Antibody replacements against a hydroxymyristoyl-ACP dehydratase

The target is hydroxymyristoyl-ACP dehydratase from Nitrospirota, possibly a single domain of it: MNTIRREIAACMTDLTESNHVLTSHFTFPDDFVGFQGHFPARKILPGVCQIQCVRFMLERWSTRTVALKEIVGAKYFAPIVPSEQVTCTCKEVRDTSEIFVLKAVLTKGEQKISEIKLKVRFVENNAEQ

The starting antibody Fv, numbered sequentially along each chain: VH: QVQLQESGPGLVKPSETLSLTCSVSGASISDYFWIWIRQPAGKGLEWIGRFLYRFRAHYNPSLRSRVTMSVDTSKNQFSLKLTSVTAADTAVYYCARDLSEFIPLGYVGYWGQGTLVTVSS VL: DIQMTQSPATLSASVGDRVSITCRASQSNSIGPAWYQQKPGKAPKLLIYKADRLHSGVPSRFSGSGSGSEFTLTISSLQPDDFAIYYCQQVGVTSSTFGQGTKVEIK

Here is the predicted structure of the unmutated complex.
């Protein structure tokens, strides 16, 4: 089991859906695993961890595993540091077994942190596994 | 096949700490998310908490100040401690596994048999 | 802080009846509820998750429905094995709450 997945689950505080838009909030503690080695003088959340937050939102909402087919784009405008509350909003989410593209925006208050565009597919599996 | 078995003292004195262990067979404790639930005699189910990672868990707000969950990977066991117990903590305690392997959904897929803990002098 | 209120508390029915149990959540969330069956002296067992998904091995006479804050468990034709206590469960991101239970008993 991936340690980052367990840590992200502990950082998530809610998940809501409205009009095909998922919204969640995350707060990363100082000892969050994603800060290890990144960076010694100033802890900054890696961009790959932001993508993993988006995956976890989709998995939690759909109760299915997400296969990441492509990172279509990722733009990072501002850092995320420990103890800041971050909002992640996923748009164009589809409840389908086919491949689709979604857009995710991470914000801190009104400040944009990143824009992420992912091509994904839900993997139909037994949630009992 | 996954099997869950609760163990611990059946009798605990008021103001002391209730300690229970769940032994897991047929699965590695590191691969899943683990839950404690209790049920007073003739009453409903009460969710206690869900272990996530290391010292991170989500707890029932009404119990949060008194409850701790932990995992011992070397023994393939997870544990519950509930401090400052009273007669209101008398219940059957169930250890359980989340339905999902990779996603802590919160649905209780697998249950232990339950163990009665009585709080009495 | 989500509370789950089940109704009715007790339901008397005969074999073959169609029965329904309702759960109302105090707040809406995006993750649908689960339903459990418990017989005397036994651990509960999962029937339905995510409001309407049938757990493996559960007979098709059990079904779930609803959205938002109100959810229903239906048994289309009650069997002798179905006389039990039924619980709904709301799963939030940081906490979970069971309803108080509904006893289904023979008329």
């Amino acid at each position: 089991m991936n340690t980052i997945r367990r840590e992200i689950a502990a950082c998530m505080t809610d998940l809501t859906e409205s009009n095909h838009v998922l919204t969640s909030h995350f707060t990363f503690p100082d000892d969050f695993v994603g800060f290890q080695g990144h960076f010694p003088a100033r802890k900054i959340l890696p961009g790959v961890c932001q993508i993993q937050c988006v995956r976890f939102m989709l998995e939690r909402w759909s109760t299915r595993t997400v296969a990441l087919k492509e990172i279509v784009g990722a733009k990072y405008f501002a850092p995320i540091v420990p103890s800041e509350q971050v909002t992640c909003t996923c748009k164009e989410v589809r409840d389908t077994s086919e491949i689709f593209v979604l857009k995710a925006v991470l914000t801190k208050g009104e400040q944009k942190i990143s824009e992420i565009k992912l091509k994904v597919r839900f993997v139909e599996n037994n949630a009992e596994q | 096949q996954v099997q869950l078995q609760e163990s611990g003292p059946g009798l605990v004195k008021p103001s002391e700490t209730l300690s229970l262990t769940c032994s897991v067979s047929g699965a590695s404790i590191s691969d899943y998310f683990w839950i404690w639930i209790r049920q007073p005699a003739g009453k409903g189910l009460e969710w206690i908490g869900r272990f996530l990672y290391r010292f991170r868990a989500h707890y029932n707000p009404s119990l949060r100040s008194r409850v701790t969950m932990s995992v011992d990977t070397s023994k393939n066991q997870f544990s519950l401690k509930l401090t400052s117990v009273t007669a209101a903590d008398t219940a059957v305690y169930y250890c359980a596994r989340d339905l999902s392997e990779f996603i802590p959904l919160g649905y209780v897929g697998y249950w232990g048999q339950g163990t009665l803990v009585t709080v009495s002098s | 802080d989500i509370q789950m209120t089940q109704s009715p508390a007790t339901l008397s029915a005969s074999v073959g009846d169609r029965v329904s149990i309702t759960c109302r959540a105090s707040q809406s969330n995006s993750i649908g509820p689960a339903w459990y069956q418990q017989k005397p002296g036994k651990a509960p067992k999962l029937l339905i998750y995510k409001a309407d998904r049938l757990h493996s091995g559960v007979p098709s006479r059990f079904s779930g429905s609803g959205s938002g804050s109100e959810f229903t468990l239906t048994i289309s034709s009650l069997q002798p094995d179905d006389f039990a206590i039924y619980y709904c469960q709301q799963v939030g991101v940081t906490s979970s709450t069971f309803g108080q239970g509904t006893k289904v008993e023979i008329k």

All structures and binding effects here are computed predictions, and none has been measured.

1. Q: What does heavy L99V+F102T with light S56G do to the starting design?

A: It brings a predicted loss. Heavy Leu99 in CDR-H3 rests against target Ala127 and Glu128, whereas the shorter valine only grazes Glu128. Light positions 55 and 56 lose their hydrogen bonds to Glu128, and heavy 102 stays marginal. A looser hold on the target's tail may be the cause.

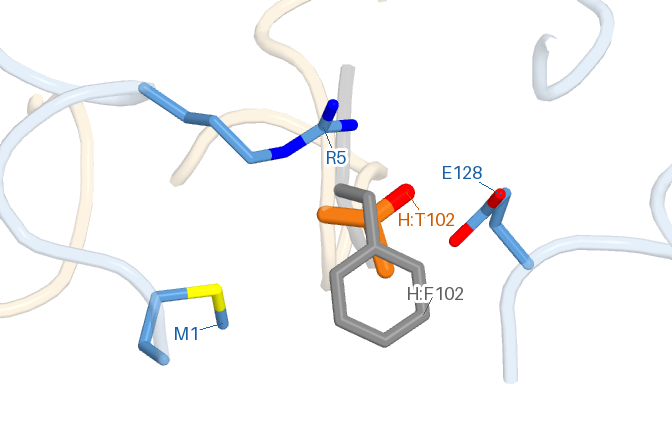
Heavy F102T near target Met1, Arg5 and Glu128, with the old side chain gray, the new one orange and target residues blue, as in every close-up. The close-ups each come from a single predicted structure, whose polar contacts are dashed; a bond that most other predictions lack is treated as absent in the text.

2. Q: How does heavy P104N+L105F, in CDR-H3, fare?

A: The pair is computed to be unfavorable. Heavy Pro104 packs against target Ala9 and Phe56, but asparagine instead hydrogen-bonds to the Glu128 backbone. Heavy Phe105 takes over the proline's contacts and gives up leucine's contact with target Thr63. The loop seems to fit less well once rearranged.

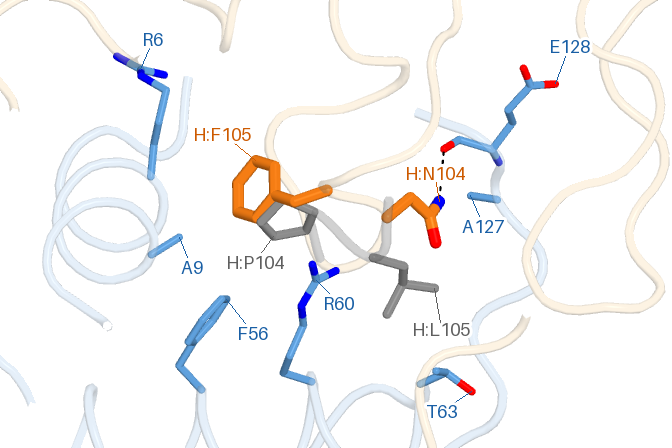
Heavy P104N+L105F with target Ala9, Phe56, Arg60, Thr63 and Glu128.

3. Q: What follows from heavy S30V with light V93S?

A: The predicted loss is large, and the mutant cannot be placed reliably on the target. Heavy Ser30 had a backbone hydrogen bond to target Arg6, while light Val93 in CDR-L3 covered target Met12, Thr13 and Asp14. Serine offers less nonpolar surface for that strand, though either replacement could be responsible.

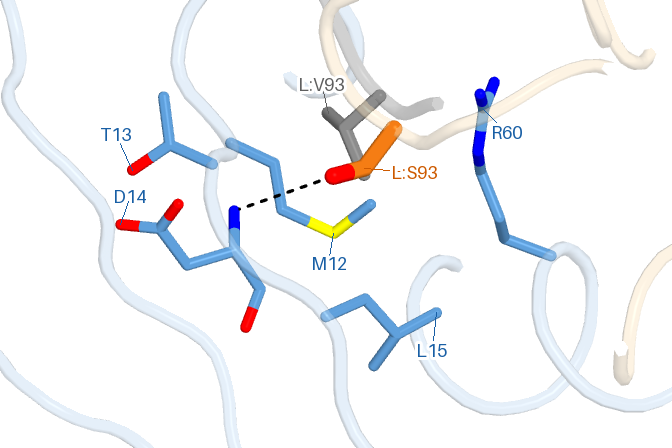
Light V93S beside target Met12, Thr13, Asp14 and Leu15.

4. Q: What about heavy Y32F+L99F with light T94N?

A: This is predicted to be very harmful, with no dependable binding pose. The original residues touched separate sites: heavy Tyr32 bonded through its backbone to target Arg6, heavy Leu99 met the tail, and light Thr94 lay against target Thr13. Without a pose, the contacts cannot explain the result.

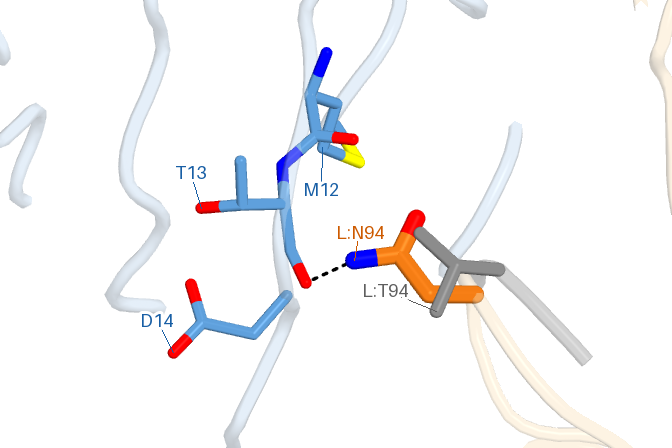
Light T94N beside target Met12, Thr13 and Asp14.

5. Q: What is the effect of heavy R56G+I103E?

A: It is computed to be strongly unfavorable, leaving the pose uncertain. Heavy Arg56 in CDR-H2 formed salt bridges with target Glu7 and Asp31, which glycine cannot make. Heavy Ile103 packed against target Glu59, Arg60 and Arg64, so glutamate there might bring like charges together.

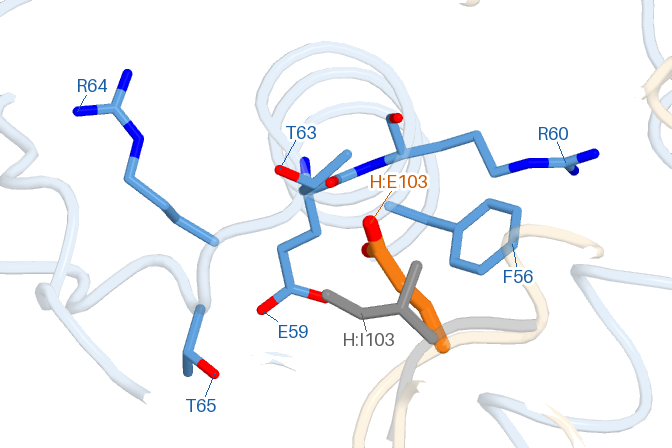
Heavy I103E, overlaid on the earlier pose, among target Glu59, Arg60 and Arg64.

6. Q: How does heavy L52Y+F102L compare?

A: It gives a predicted gain and becomes the best design so far. Heavy Leu52 in CDR-H2 touched target Ala10 and bonded through its backbone to Arg6. Tyrosine lies along target Arg6, Glu7 and Ala10 and hydrogen-bonds to Glu7. Its ring and hydroxyl plausibly suit this partly charged helix, while heavy 102 still makes only glancing contact. Neither replacement is tested alone.

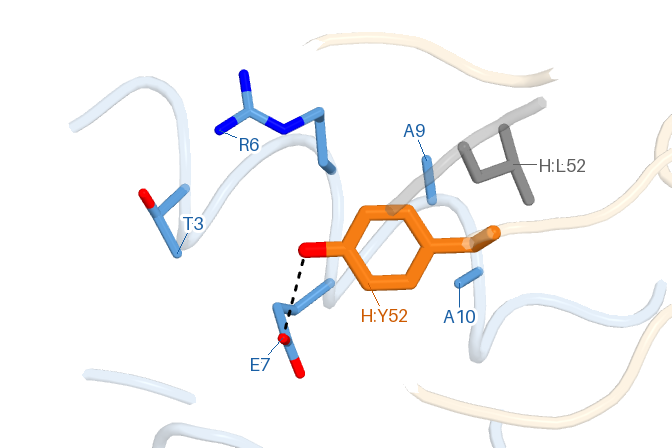
Heavy L52Y against target Arg6, Glu7 and Ala10.

7. Q: With those carried forward, what does heavy Y52N with light K50Y do?

A: A large predicted loss follows, and no trustworthy pose emerges. Asparagine removes the ring that covered the target helix. Light Lys50 in CDR-L2 lay against target Thr63 and hydrogen-bonded to its backbone, an arrangement that a stiffer tyrosine may not reproduce.

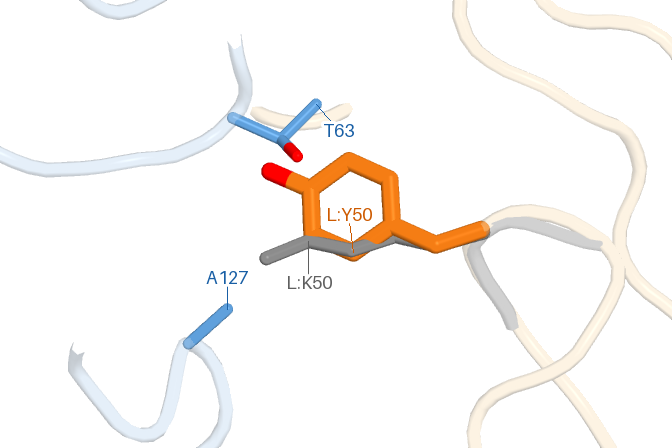
Light K50Y, overlaid on the earlier pose, near target Thr63 and Ala127.

8. Q: What comes of heavy D31W with light V93Y?

A: These are predicted to be very harmful. Heavy Trp31 in CDR-H1 packs against target Met1 and Arg6 but gives up aspartate's salt bridge to Arg6. Light Tyr93 leaves target Met12, Thr13 and Asp14 and reaches Arg60 and Trp61. With the earlier serine mutant, this suggests that valine's size and shape suit the strand.

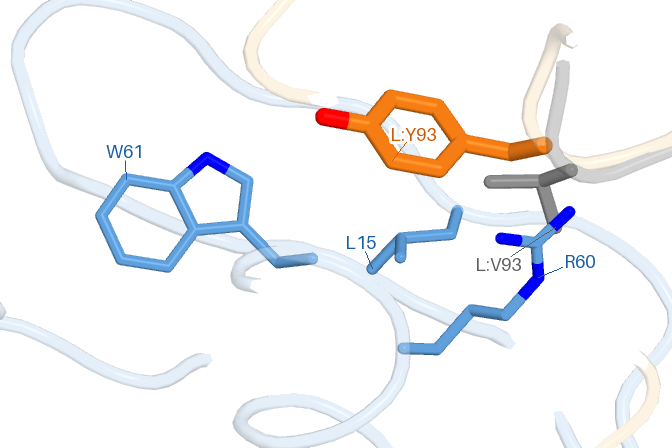
Light V93Y with target Leu15, Arg60 and Trp61, the old binder overlaid on the new pose.

9. Q: How does light L54H+H55Y, in CDR-L2, turn out?

A: The change is computed to be unfavorable. Light His55 packs against and hydrogen-bonds to target Glu128, whereas tyrosine makes no lasting contact. Light 54 stays peripheral. Heavy Ser100 also loses its bonds to the backbone of target Ala127 and Gln129, again suggesting a looser tail.

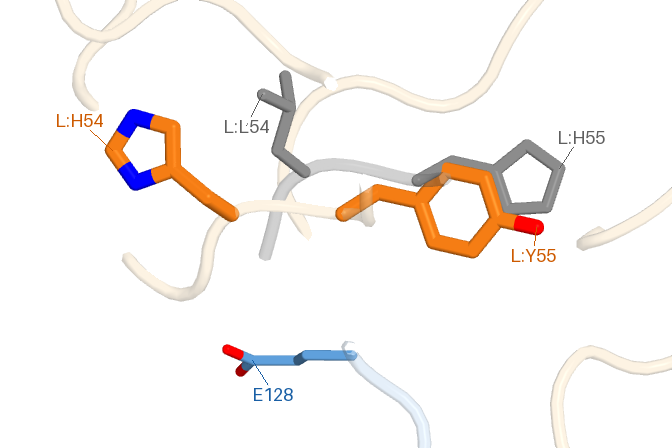
Light L54H+H55Y near target Glu128.

10. Q: What happens with heavy E101G and light S30I+H55R?

A: The set is predicted to be helpful and becomes the best design so far. Light Arg55 replaces histidine's hydrogen bond with a salt bridge to target Glu128, a plausible source of the gain. Heavy Gly101 loses glutamate's salt bridge to target Arg6 but keeps the backbone bond to Gln129. Light Ile30 has no steady contact, and serine had little.

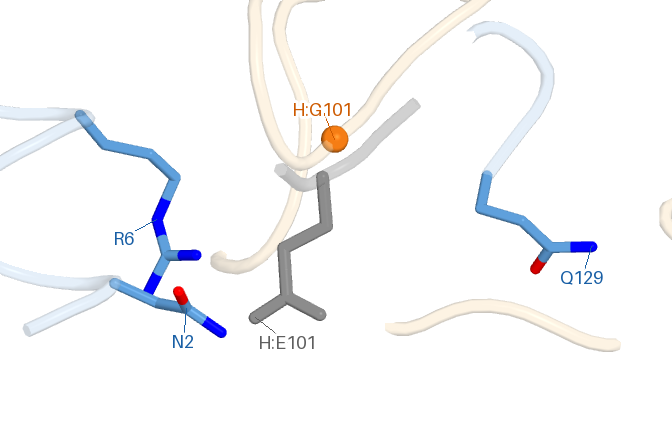
Heavy E101G with target Asn2, Arg6 and Gln129.

11. Q: On this new background, how does heavy L99N+I103H do?

A: The predicted loss is large. Heavy Asn99 only brushes the tail, where leucine packed against target Glu128. Heavy His103 hydrogen-bonds to target Thr65 and Asn125 but loses isoleucine's packing on Thr63 and Arg64. The new polar bonds apparently do not repay the lost nonpolar contact.

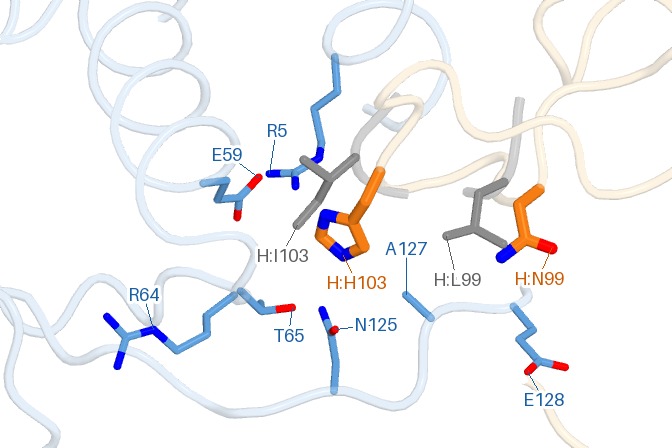
Heavy L99N+I103H with target Glu59, Arg64, Thr65, Asn125 and Glu128.

12. Q: What does heavy Y32L+I103N do?

A: It is computed to be highly unfavorable. Heavy Tyr32 only skimmed target Arg6, and leucine loses even that. Heavy Asn103 trades packing across target Glu59, Thr63, Arg64 and Thr65 for a hydrogen bond to the Glu59 backbone. Position 103 probably needs a nonpolar side chain.

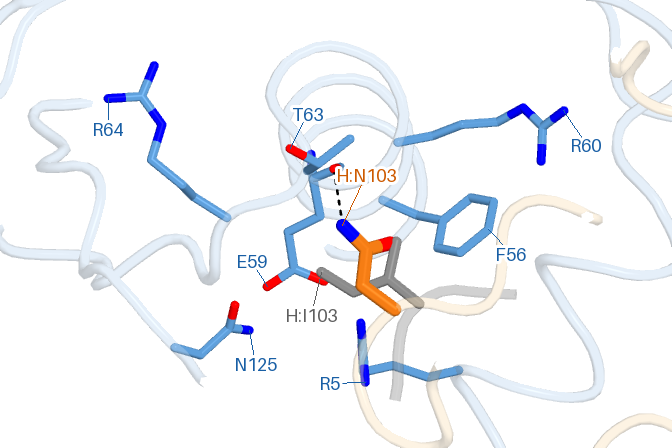
Heavy I103N among target Glu59, Arg60, Thr63 and Arg64.

13. Q: What results from heavy D31P+G101R?

A: The mutant shows a large predicted loss. Heavy Pro31 forfeits the salt bridge to target Arg6. Heavy Arg101 keeps the backbone bond to target Gln129 and adds packing there, but puts positive charge near Arg6. Repulsion or proline's restricted backbone could contribute.

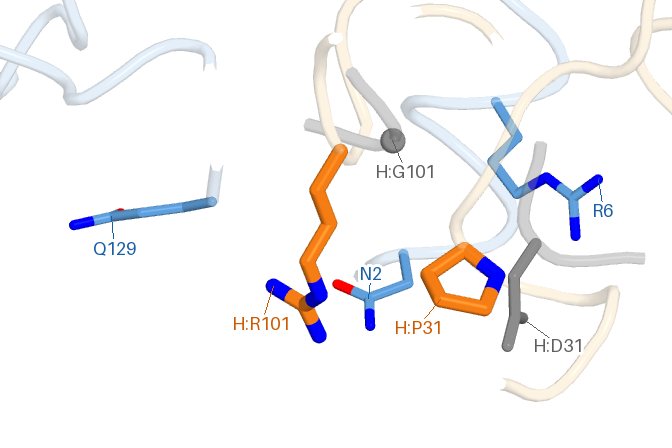
Heavy D31P+G101R with target Asn2, Arg6 and Gln129.

14. Q: How does heavy D31S+Y32G+I103V fare?

A: It is predicted to be harmless, about level with the best design so far, and is not kept. Heavy Ser31 loses the salt bridge to target Arg6, while heavy Gly32 and Tyr52 gain backbone bonds to it. That bridge therefore seems dispensable and may not explain the earlier losses. Heavy Val103 packs against target Phe56 and Glu59, consistent with a nonpolar preference.

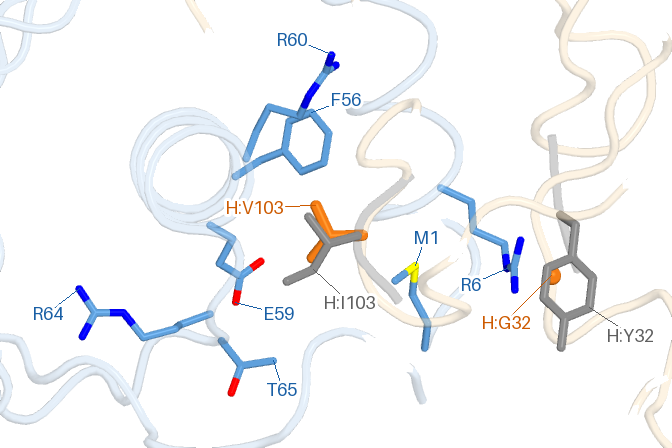
Heavy Y32G+I103V with target Arg6, Phe56 and Glu59.

15. Q: What is the outcome of heavy R54K with light S56K?

A: The computed effect is neutral, and the pair is not carried forward. Heavy Arg54 had a salt bridge to target Glu7 and a bond to the target Asp31 backbone, and light Ser56 hydrogen-bonded to target Glu128. Neither lysine holds a steady contact. The contacts do not explain why this costs so little.

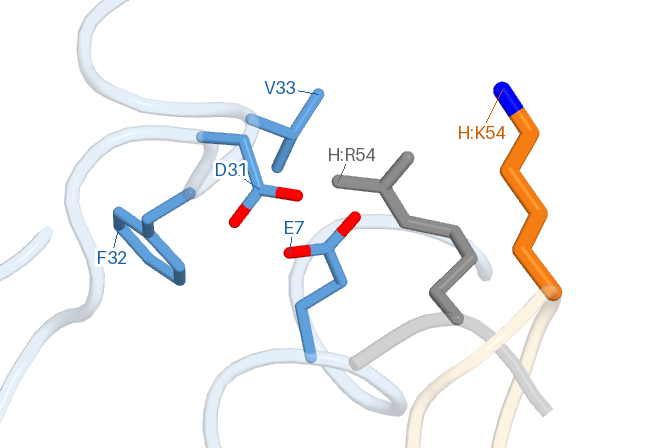
Heavy R54K near target Glu7, Asp31 and Phe32.

16. Q: What does heavy H58W+L105S bring?

A: This pair is predicted to be harmful. Heavy Trp58 in CDR-H2 packs against target Ala10, which histidine only grazed, but heavy Tyr52 loses that contact. Heavy Ser105 keeps the backbone bond to target Arg60 while losing leucine's packing on Arg60 and Thr63. As with phenylalanine earlier, losing contact with Thr63 may matter.

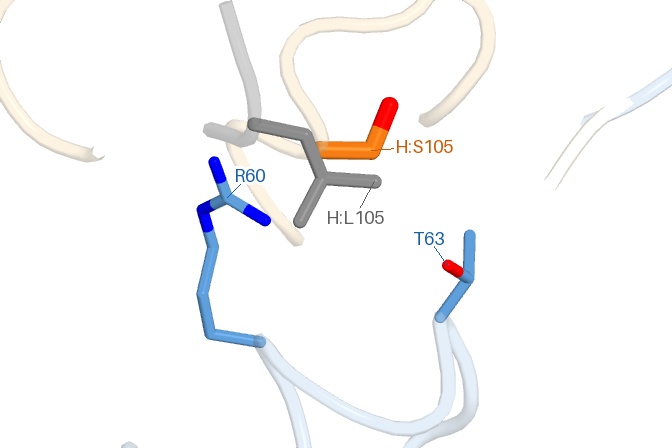
Heavy L105S beside target Arg60 and Thr63.

17. Q: How does heavy G106I+Y107E, in CDR-H3, compare?

A: It is computed to be favorable and is kept. Neither original residue touched the target steadily, and heavy Ile106 still does not. Heavy Glu107 forms a salt bridge with target Arg60, and heavy Gly101 and Leu102 gain backbone bonds to target Arg6 and Arg5, although heavy Ser30 and Leu105 lose theirs to Arg6 and Arg60. Charge pairing may help, as may a loop reshaped by isoleucine.

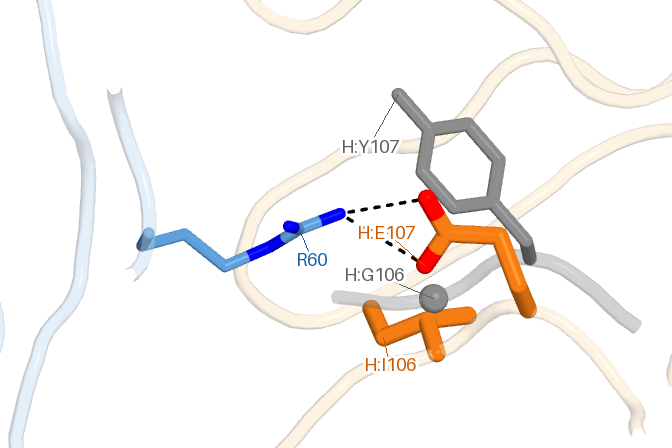
Heavy G106I+Y107E with target Arg60.

The best design overall carries heavy L52Y+E101G+F102L+G106I+Y107E and light S30I+H55R. It shows a large predicted gain over the start, with a confidently modelled interface.

Its sequence is: VH: QVQLQESGPGLVKPSETLSLTCSVSGASISDYFWIWIRQPAGKGLEWIGRFYYRFRAHYNPSLRSRVTMSVDTSKNQFSLKLTSVTAADTAVYYCARDLSGLIPLIEVGYWGQGTLVTVSS VL: DIQMTQSPATLSASVGDRVSITCRASQSNIIGPAWYQQKPGKAPKLLIYKADRLRSGVPSRFSGSGSGSEFTLTISSLQPDDFAIYYCQQVGVTSSTFGQGTKVEIK

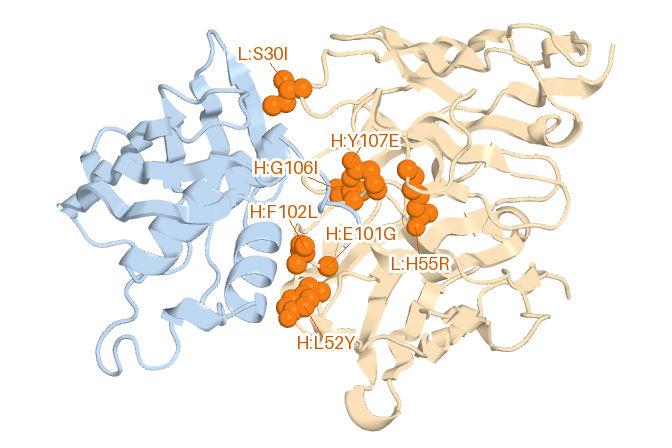
The whole final complex, with the target pale blue, the binder pale orange and side chains that differ from the start as orange spheres.

What does this target want from a binder? Since replacements always come in groups, each preference is an inference. Around target Phe56 to Thr65, the predictions favor a nonpolar CDR-H3: isoleucine or valine at heavy 103, proline at 104 and leucine at 105, with glutamate at 107 facing Arg60. On the target helix around Arg6, Glu7 and Ala10, they favor tyrosine at heavy 52, with heavy Phe33 and Phe55 packing nearby and heavy Arg56 paired with target Asp31.

At the target's tail, they favor leucine at heavy 99, backbone bonding from heavy Gly101, and arginine at light 55, though its salt bridge to Glu128 is not evident in the final model. Light Val93 suits target Met12 to Leu15, and light Lys50 suits Trp61 to Thr63.

The predictions argue against polar residues at heavy 99 and 103 to 105, arginine at heavy 101, tryptophan or proline at heavy 31, serine or tyrosine at light 93, and tyrosine at light 50 or 55.